The target is the transcriptional regulator MraZ from Planctomycetota. Its site is a largely hydrophobic surface where helices meet strands and loops, lined with leucines, phenylalanines and tryptophans and bordered by arginines.

Target sequence: MLFLGEYEHNLDQKQRLAIPAEIRDSMSKELHGEAFVAAPGANGALWLWPEKTFAQLSARLGQNLLGEEALVQFERLFFSQAARIPLDSAGRVRIPDRLLARYGLTAQVLVLGVRDHLEVVRPEEWRGKQQELQPLEGEIWRRARAALATEPPK

The starting design is a helical minibinder of 76 residues: GDEEEAAAQEEEAEETLEEIEADHAANPGNLDALLLRVFFSFLLNEFKRSKSFAFKRELYKQMMVAAPAFYKKLAQ

Predicted complex (target, then binder):
């Protein structure tokens, strides 16, 4: 599964976000389900996972990484922040108001395809991050090309 | 005091997150590395947001327990 691209979108008056058609077309009900799960992501961002992907992640936390009682409060804090957000017939999801407020998401947002999940970010925050990364672009592309050149045939 | 303790804990957690991010970058297809990055980043964000030193200490404890446990799983 491969989520790609940067999409400038507006939340509508019911706080719904259109999932880009390119993203929806790369999904299958069998592998991804019919919903996203909105949850805390890295760097304090709001991430959207296909529901079946999130189920696999949560099962792994419970079995292998966070099975100890001392980690119960993490599970309560993290999963209570998460929300299953079904795709409607128009390809939109409704992000709960508490999550929008927590991540400062209003009117205009960017939706980023990041391979196996989406990120919903404020445009100004993303532009700041891109400026921070701009001096490193040459190295980033050089390393990516080198990695692809050394991979064996499919 | 409490403020100095929390600042030291935050600094240590930030350094640990840098290691976790480097590990994930070196293992981009590894689901455990991704989960560790998400989990640790979430706890650190909650640590920074909390106004309670008692809660900060609890979050710090969970961060420091989680990182070694995850690294043991990743090494396998």
């Amino acid at each position: 599964m491969l989520f790609l691209g940067e999409y400038e979108h507006n939340l509508d008056q019911k706080q719904r976000l259109a999932i880009p058609a390119e993203i929806r077309d790369s999904m299958s009900k069998e592998l991804h389900g019919e919903a996203f799960v909105a949850a805390p992501g890295a760097n304090g961002a709001l991430w959207l996972w296909p529901e079946k992907t999130f189920a696999q992640l949560s099962a792994r936390l419970g079995q292998n990484l966070l099975g100890e009682e001392a980690l119960v409060q993490f599970e309560r804090l993290f999963f209570s922040q998460a929300a299953r957000i079904p795709l409607d017939s128009a390809g939109r999801v409704r992000i709960p108001d508490r999550l929008l407020a927590r991540y400062g998401l209003t009117a205009q947002v960017l939706v980023l395809g990041v391979r196996d999940h989406l990120e919903v970010v404020r445009p100004e925050e993303w532009r700041g991050k891109q400026q921070e990364l701009q001096p490193l672009e040459g190295e980033i592309w050089r390393r990516a090309r080198a990695a692809l050149a050394t991979e064996p045939p499919k | 005091g409490d403020e100095e303790e929390a600042a030291a804990q935050e600094e240590e957690a930030e350094e640990t997150l840098e290691e976790i991010e480097a590990d994930h970058a070196a293992n981009p297809g590894n689901l455990d590395a991704l989960l560790l990055r998400v989990f640790f980043s979430f706890l650190l964000n909650e640590f920074k947001r909390s106004k309670s030193f008692a809660f900060k200490r609890e979050l710090y404890k969970q961060m420091m327990v989680a990182a070694p446990a995850f690294y043991k799983k990743l090494a396998q």

The binder's second helix makes most of the contact, running from the target's Arg60 past Trp47, Phe74 and Phe78 to Arg102. Its third helix lies against the target's Leu66, Gln73 and Leu77. All structures and outcomes here are computed predictions, not measurements.

The first mutant changes the binder's aspartate 32 to glutamate, on the second helix, where the aspartate forms a salt bridge with the target's Arg60. With this mutation, the binder is predicted to hold the target about as firmly as before. Glu32 makes the same bridge, which suggests that either length of acid can reach the flexible arginine. The starting design remains the current lead.

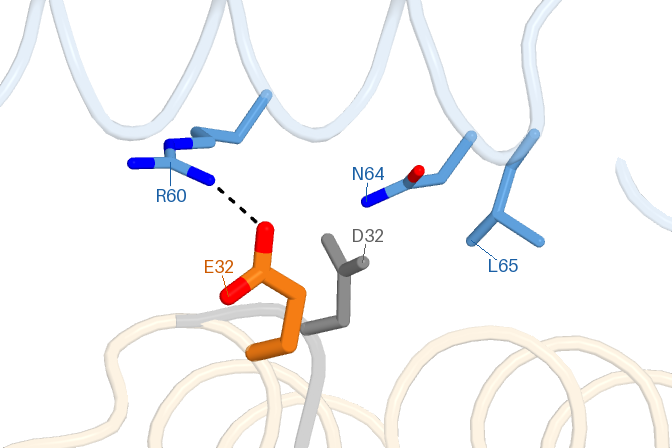
Aspartate 32 to glutamate, with the old side chain in gray, the new one in orange, and the target's Arg60, Asn64 and Leu65 in blue. Here and below, any dashes link polar atoms that lie close in one sampled model; the text follows the consensus of the predictions, so the two can differ.

On the third helix, the next mutation takes glutamine 62 to leucine. The glutamine rests against the target's Gln73. The binder bearing leucine is predicted to outperform the current lead. Leu62 keeps that contact and also reaches the target's Ala70, so a nonpolar side chain probably suits this face of the target helix better than an amide does. The mutation is carried forward.

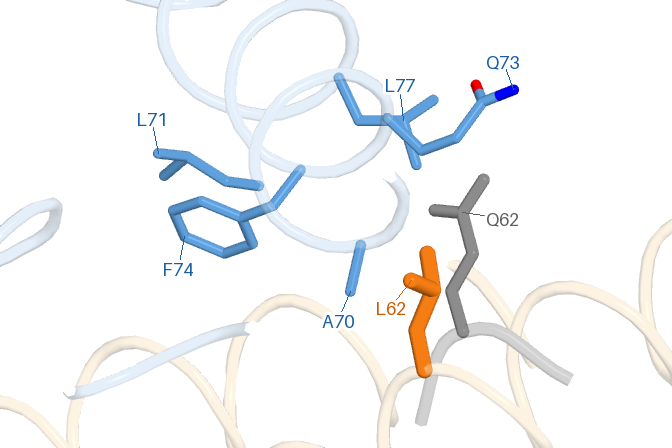
Glutamine 62 to leucine, beside the target's Ala70, Leu71, Gln73, Phe74 and Leu77.

Arginine 37 to tyrosine alters a second-helix residue that lies against the target's Ala42. This mutant is expected to bind about as avidly as the current lead. The tyrosine still covers Ala42 and adds a hydrogen bond to the target's Asn43, but that bond may do little more than replace one to water. The lead is unchanged.

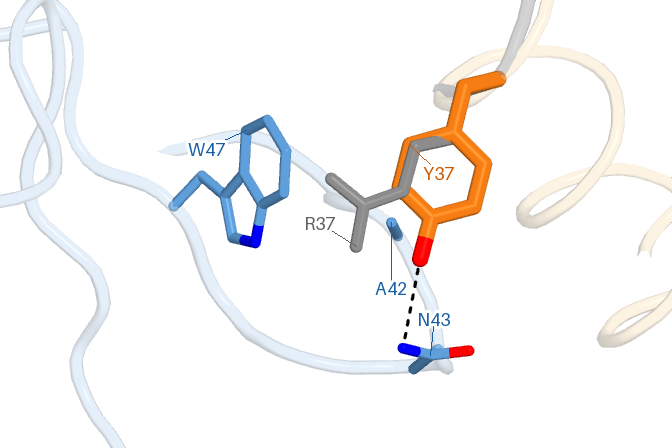
Arginine 37 to tyrosine, with the target's Ala42, Asn43 and Trp47.

The next mutant combines arginine 37 to tyrosine with two third-helix mutations, alanine 66 to phenylalanine and lysine 73 to leucine. Beforehand, Arg37 touches the target's Ala42, Ala66 only grazes its Leu66, and Lys73 leans on its Leu65. Together, the substitutions enhance predicted affinity, and all three enter the current lead.

Tyr37 again hydrogen bonds to the target's Asn43, Phe66 settles against the target's Leu66 and Phe74, and Leu73 finds no lasting contact. Since the tyrosine alone was neutral, better filling of the hydrophobic space at binder position 66 is a plausible explanation, though neither third-helix mutation is tested alone.

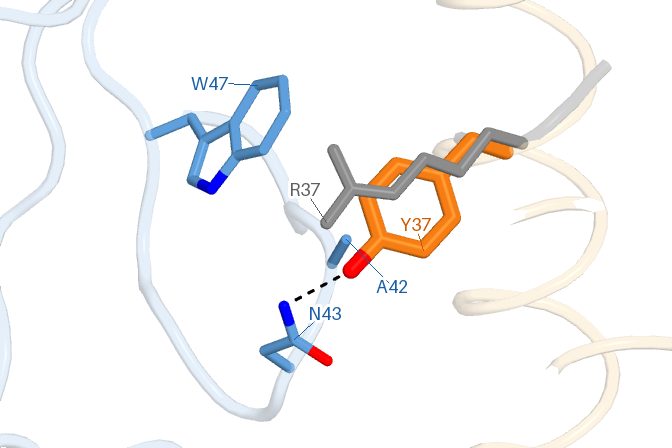
Arginine 37 to tyrosine in the triple mutant, with the target's Ala42, Asn43 and Trp47.

Arginine 49 to threonine replaces a second-helix residue that lies against the target's Arg102, positive charge beside positive charge. Adding this mutation should make no real difference to computed binding. Thr49 has no stable contact with the target, so any relief from repulsion may be offset by lost packing, or the position may simply matter little. The lead keeps its arginine.

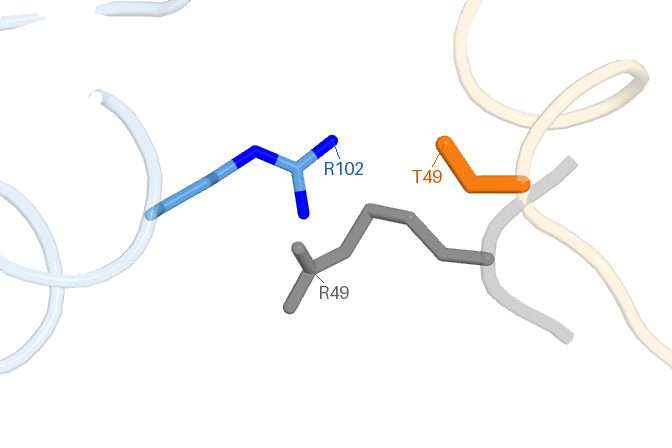
Arginine 49 to threonine, near the target's Arg102.

Three mutations then come together: glutamate 21 to leucine in the first helix, proline 28 to tyrosine in the following loop, and leucine 34 to isoleucine in the second helix. Glu21 has no regular partner on the target, Pro28 brushes its Arg115, and Leu34 lightly touches its Trp47, Trp49 and Asp116. For this mutant, the modelled association is disfavored relative to the current lead, and the set is dropped.

Tyr28 now rests on the target's Arg115 and Ile34 on its Trp49, while Leu21 stays out of the interface. Elsewhere, the binder's Leu62 loses touch with the target's Phe74. These contacts do not clearly explain the decline or single out a mutation.

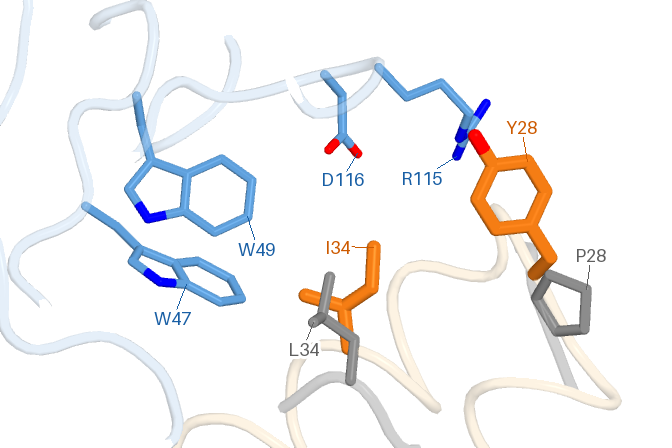
Leucine 34 to isoleucine and proline 28 to tyrosine, with the target's Trp47, Trp49, Arg115 and Asp116.

Arginine 49 to aspartate reverses the charge of the binder residue lying alongside the target's Arg102. With aspartate, the binder is predicted to hold the target about as firmly as the current lead, which stays in place. Asp49 only skims Arg102 and forms no salt bridge, perhaps because it is too short to take advantage of the opposite charge.

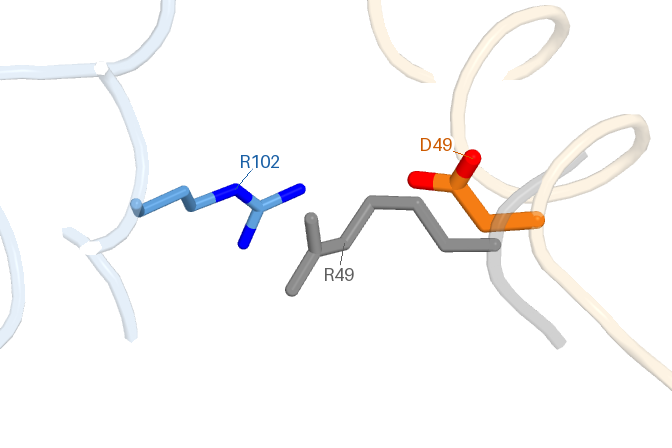
Arginine 49 to aspartate, near the target's Arg102.

Leucine 34 to valine shortens the binder side chain that grazes the target's Trp47, Trp49 and Asp116. In the predictions, the binder bearing valine performs like the current lead. Val34 sits against Trp49, while the binder's Phe42 and Leu62 both slip off the target's Phe74. The gain and losses may roughly balance, and the lead retains leucine.

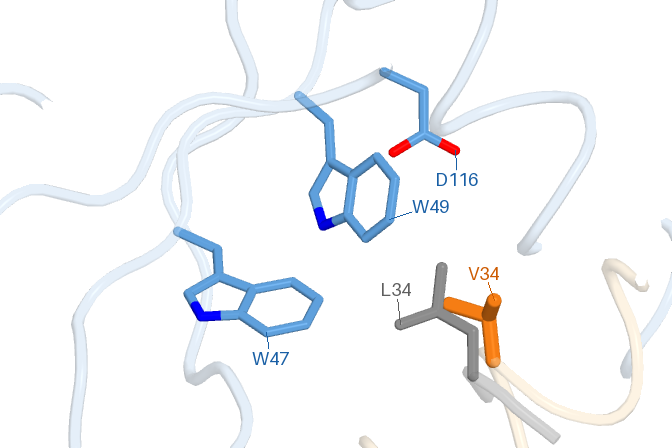
Leucine 34 to valine, beside the target's Trp47, Trp49 and Asp116.

Back on the third helix, leucine 62 to phenylalanine changes a residue that now touches the target's Ala70, Gln73 and Phe74. This mutant is expected to bind less avidly than the current lead. The ring keeps Ala70 and Phe74 but gives up Gln73. With leucine ahead of both glutamine and phenylalanine, the position seems to prefer a nonpolar side chain of moderate size, and Leu62 stays.

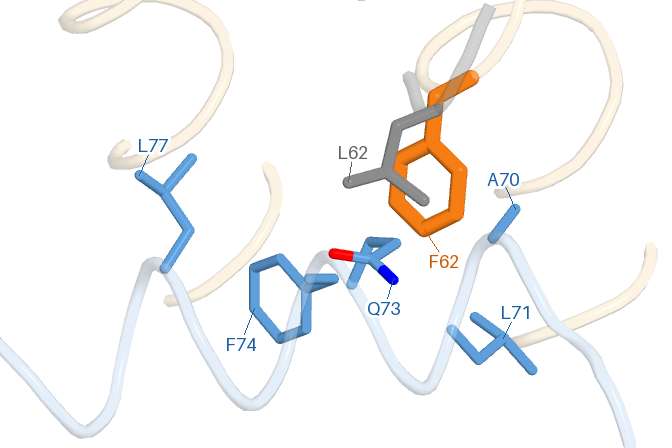
Leucine 62 to phenylalanine, with the target's Ala70, Leu71, Gln73, Phe74 and Leu77.

Alanine 26 to arginine falls on the first helix, at a position with no consistent target contact. The substitution is essentially neutral with respect to predicted affinity. The arginine finds no steady partner either, which probably explains why its length and charge count for so little. It is not carried forward.

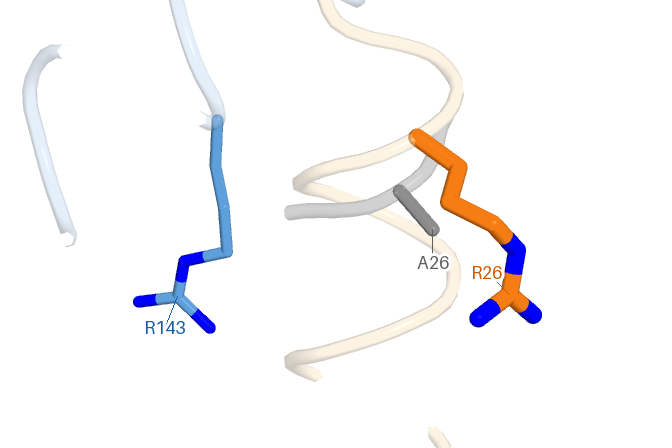
Alanine 26 to arginine, shown with the target's Arg143.

Glutamate 46 to proline replaces the second-helix residue that forms a salt bridge with the target's Arg102. Adding this mutation is predicted to make binding far weaker, and it is discarded. The mutant cannot be placed reliably on the target, so there are no new contacts to interpret. Proline removes the charge and also lacks the backbone amide hydrogen needed within a helix, so the lost bridge, a distorted helix or both could be responsible.

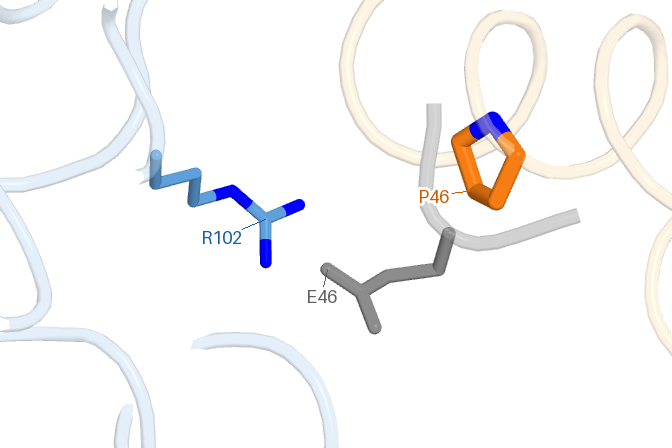
Glutamate 46 to proline, shown with the target's Arg102.

One turn earlier on that helix comes phenylalanine 42 to valine. The ring sits among the target's Pro40, Phe74, Leu77, Phe78 and Gln81. For the binder carrying valine, the computed association is disfavored relative to the current lead. Val42 touches the target's Pro40, Gly41 and Phe78 but no longer reaches Phe74, Leu77 or Gln81. It probably leaves this hydrophobic pocket underfilled, and the lead keeps Phe42.

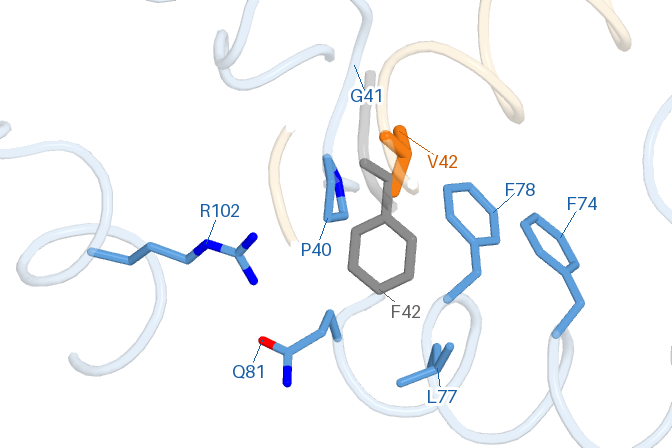
Phenylalanine 42 to valine, with the target's Pro40, Gly41, Phe74, Leu77, Phe78, Gln81 and Arg102.

Another mutant joins valine 38 to isoleucine and arginine 49 to lysine, both on the second helix, with proline 68 to alanine on the third. Val38 rests on the target's Trp47, Arg49 lies along its Arg102, and Pro68 makes no persistent contact. With these mutations, the binder is predicted to hold the target less firmly, so none is kept.

Ile38 touches the target's Gly41, Trp47 and Trp49, Lys49 keeps a positive charge near Arg102 without the packing, and Ala68 remains uninvolved. The binder's Leu62 also parts from the target's Phe74. Extra bulk at position 38 or a reshaped third helix might shift the fit, but the effects cannot be separated.

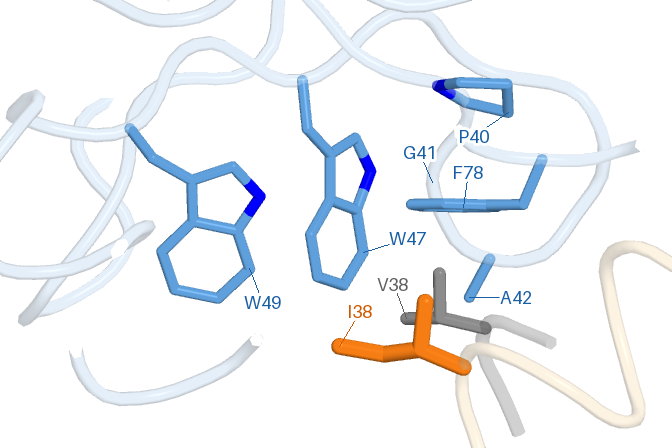
Valine 38 to isoleucine, with the target's Pro40, Gly41, Ala42, Trp47, Trp49 and Phe78.

Phenylalanine 55 to methionine exchanges a third-helix ring that leans on the target's Leu77. The binder bearing methionine is predicted to perform like the current lead. Met55 makes no sustained contact with the target, which suggests that the ring's contact contributes little. Phe55 stays in the lead.

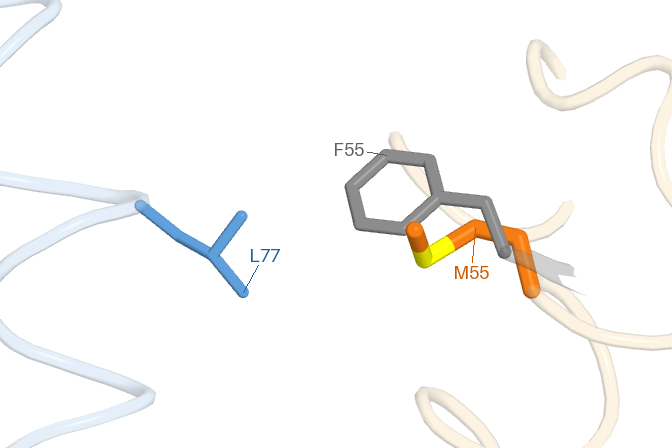
Phenylalanine 55 to methionine, near the target's Leu77.

Leucine 31 to proline sits at the beginning of the second helix, where the leucine lies against the target's Arg60. This mutant is expected to bind more avidly than the current lead, and takes its place. Pro31 touches the same arginine, so the contacts do not explain the gain. Proline is often comfortable in a helix's first turn, where no backbone amide hydrogen is needed, and it may steady this end of the binding helix.

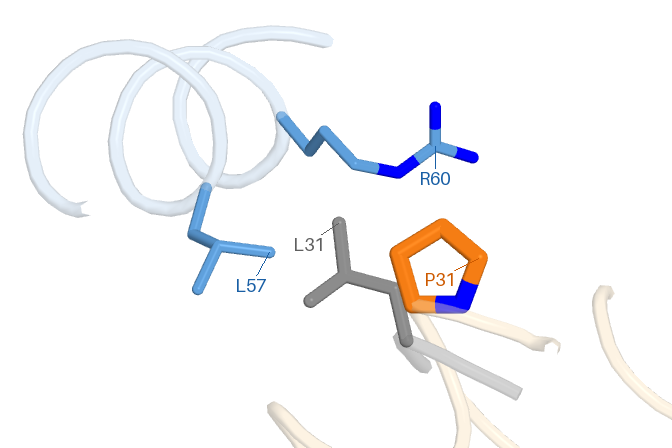
Leucine 31 to proline, beside the target's Leu57 and Arg60.

Phenylalanine 66 to methionine changes the third-helix residue nestled against the target's Leu66 and Phe74. The substitution enhances predicted affinity and is kept. Met66 has the same partners, and the binder's Leu62 loses its contact with Phe74, so added contacts are not the explanation. A flexible hydrophobic chain may simply conform to this surface better than a rigid ring, while reaching farther than the original alanine.

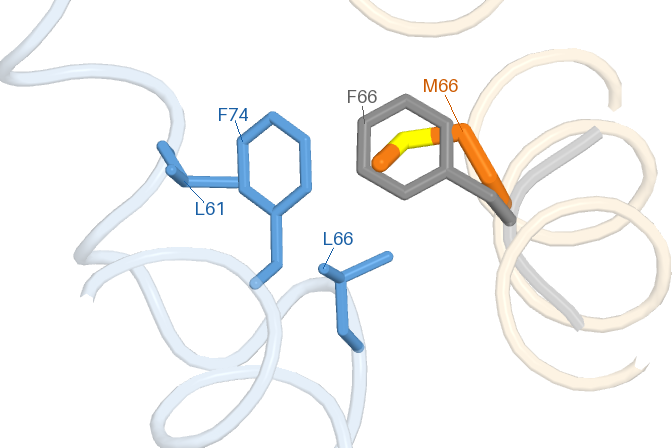
Phenylalanine 66 to methionine, with the target's Leu61, Leu66 and Phe74.

This last mutant is the best design overall: GDEEEAAAQEEEAEETLEEIEADHAANPGNPDALLLYVFFSFLLNEFKRSKSFAFKRELYKLMMVMAPAFYKLLAQ

It differs from the start by leucine 31 to proline, arginine 37 to tyrosine, glutamine 62 to leucine, alanine 66 to methionine and lysine 73 to leucine. It is predicted to bind far better than the starting design, and its interface is modelled with confidence. In this complex, the binder's Leu73 does reach the target's Leu65, while Tyr37 rests on the target's Ala42 without the hydrogen bond to Asn43.

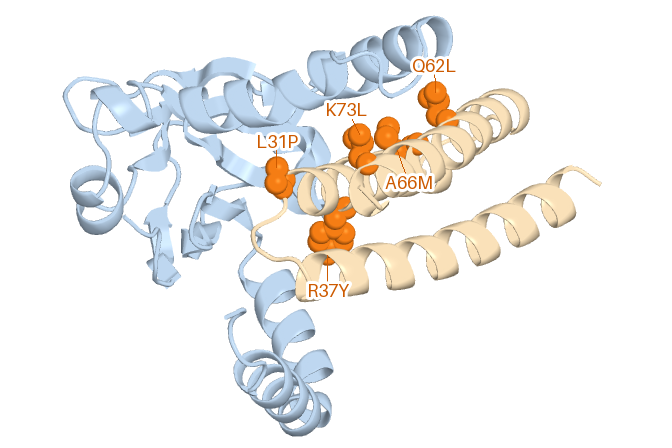
The whole final complex, with the target in pale blue, the binder in pale orange and the side chains that differ from the start as orange spheres.

For this target, the predictions favor an unbroken second helix with a hydrophobic face and an acid toward each end. The binder's Leu34 and Val38 cover the target's tryptophans, Phe39 and Phe42 meet its Phe74 and Phe78, and Asp32 and Glu46 pair with its Arg60 and Arg102. Either acid serves at position 32, and proline is preferred to leucine at 31. On the third helix, they favor nonpolar, nonaromatic side chains at 62 and 66: leucine against the target's Ala70 and Gln73, and methionine against its Leu66 and Phe74.

Binder positions 26, 34, 37, 49 and 55 tolerate the single mutations tried without benefiting from them. The predictions argue against shrinking Phe42 to valine, enlarging Leu62 to phenylalanine and, above all, placing proline within the binding helix at position 46.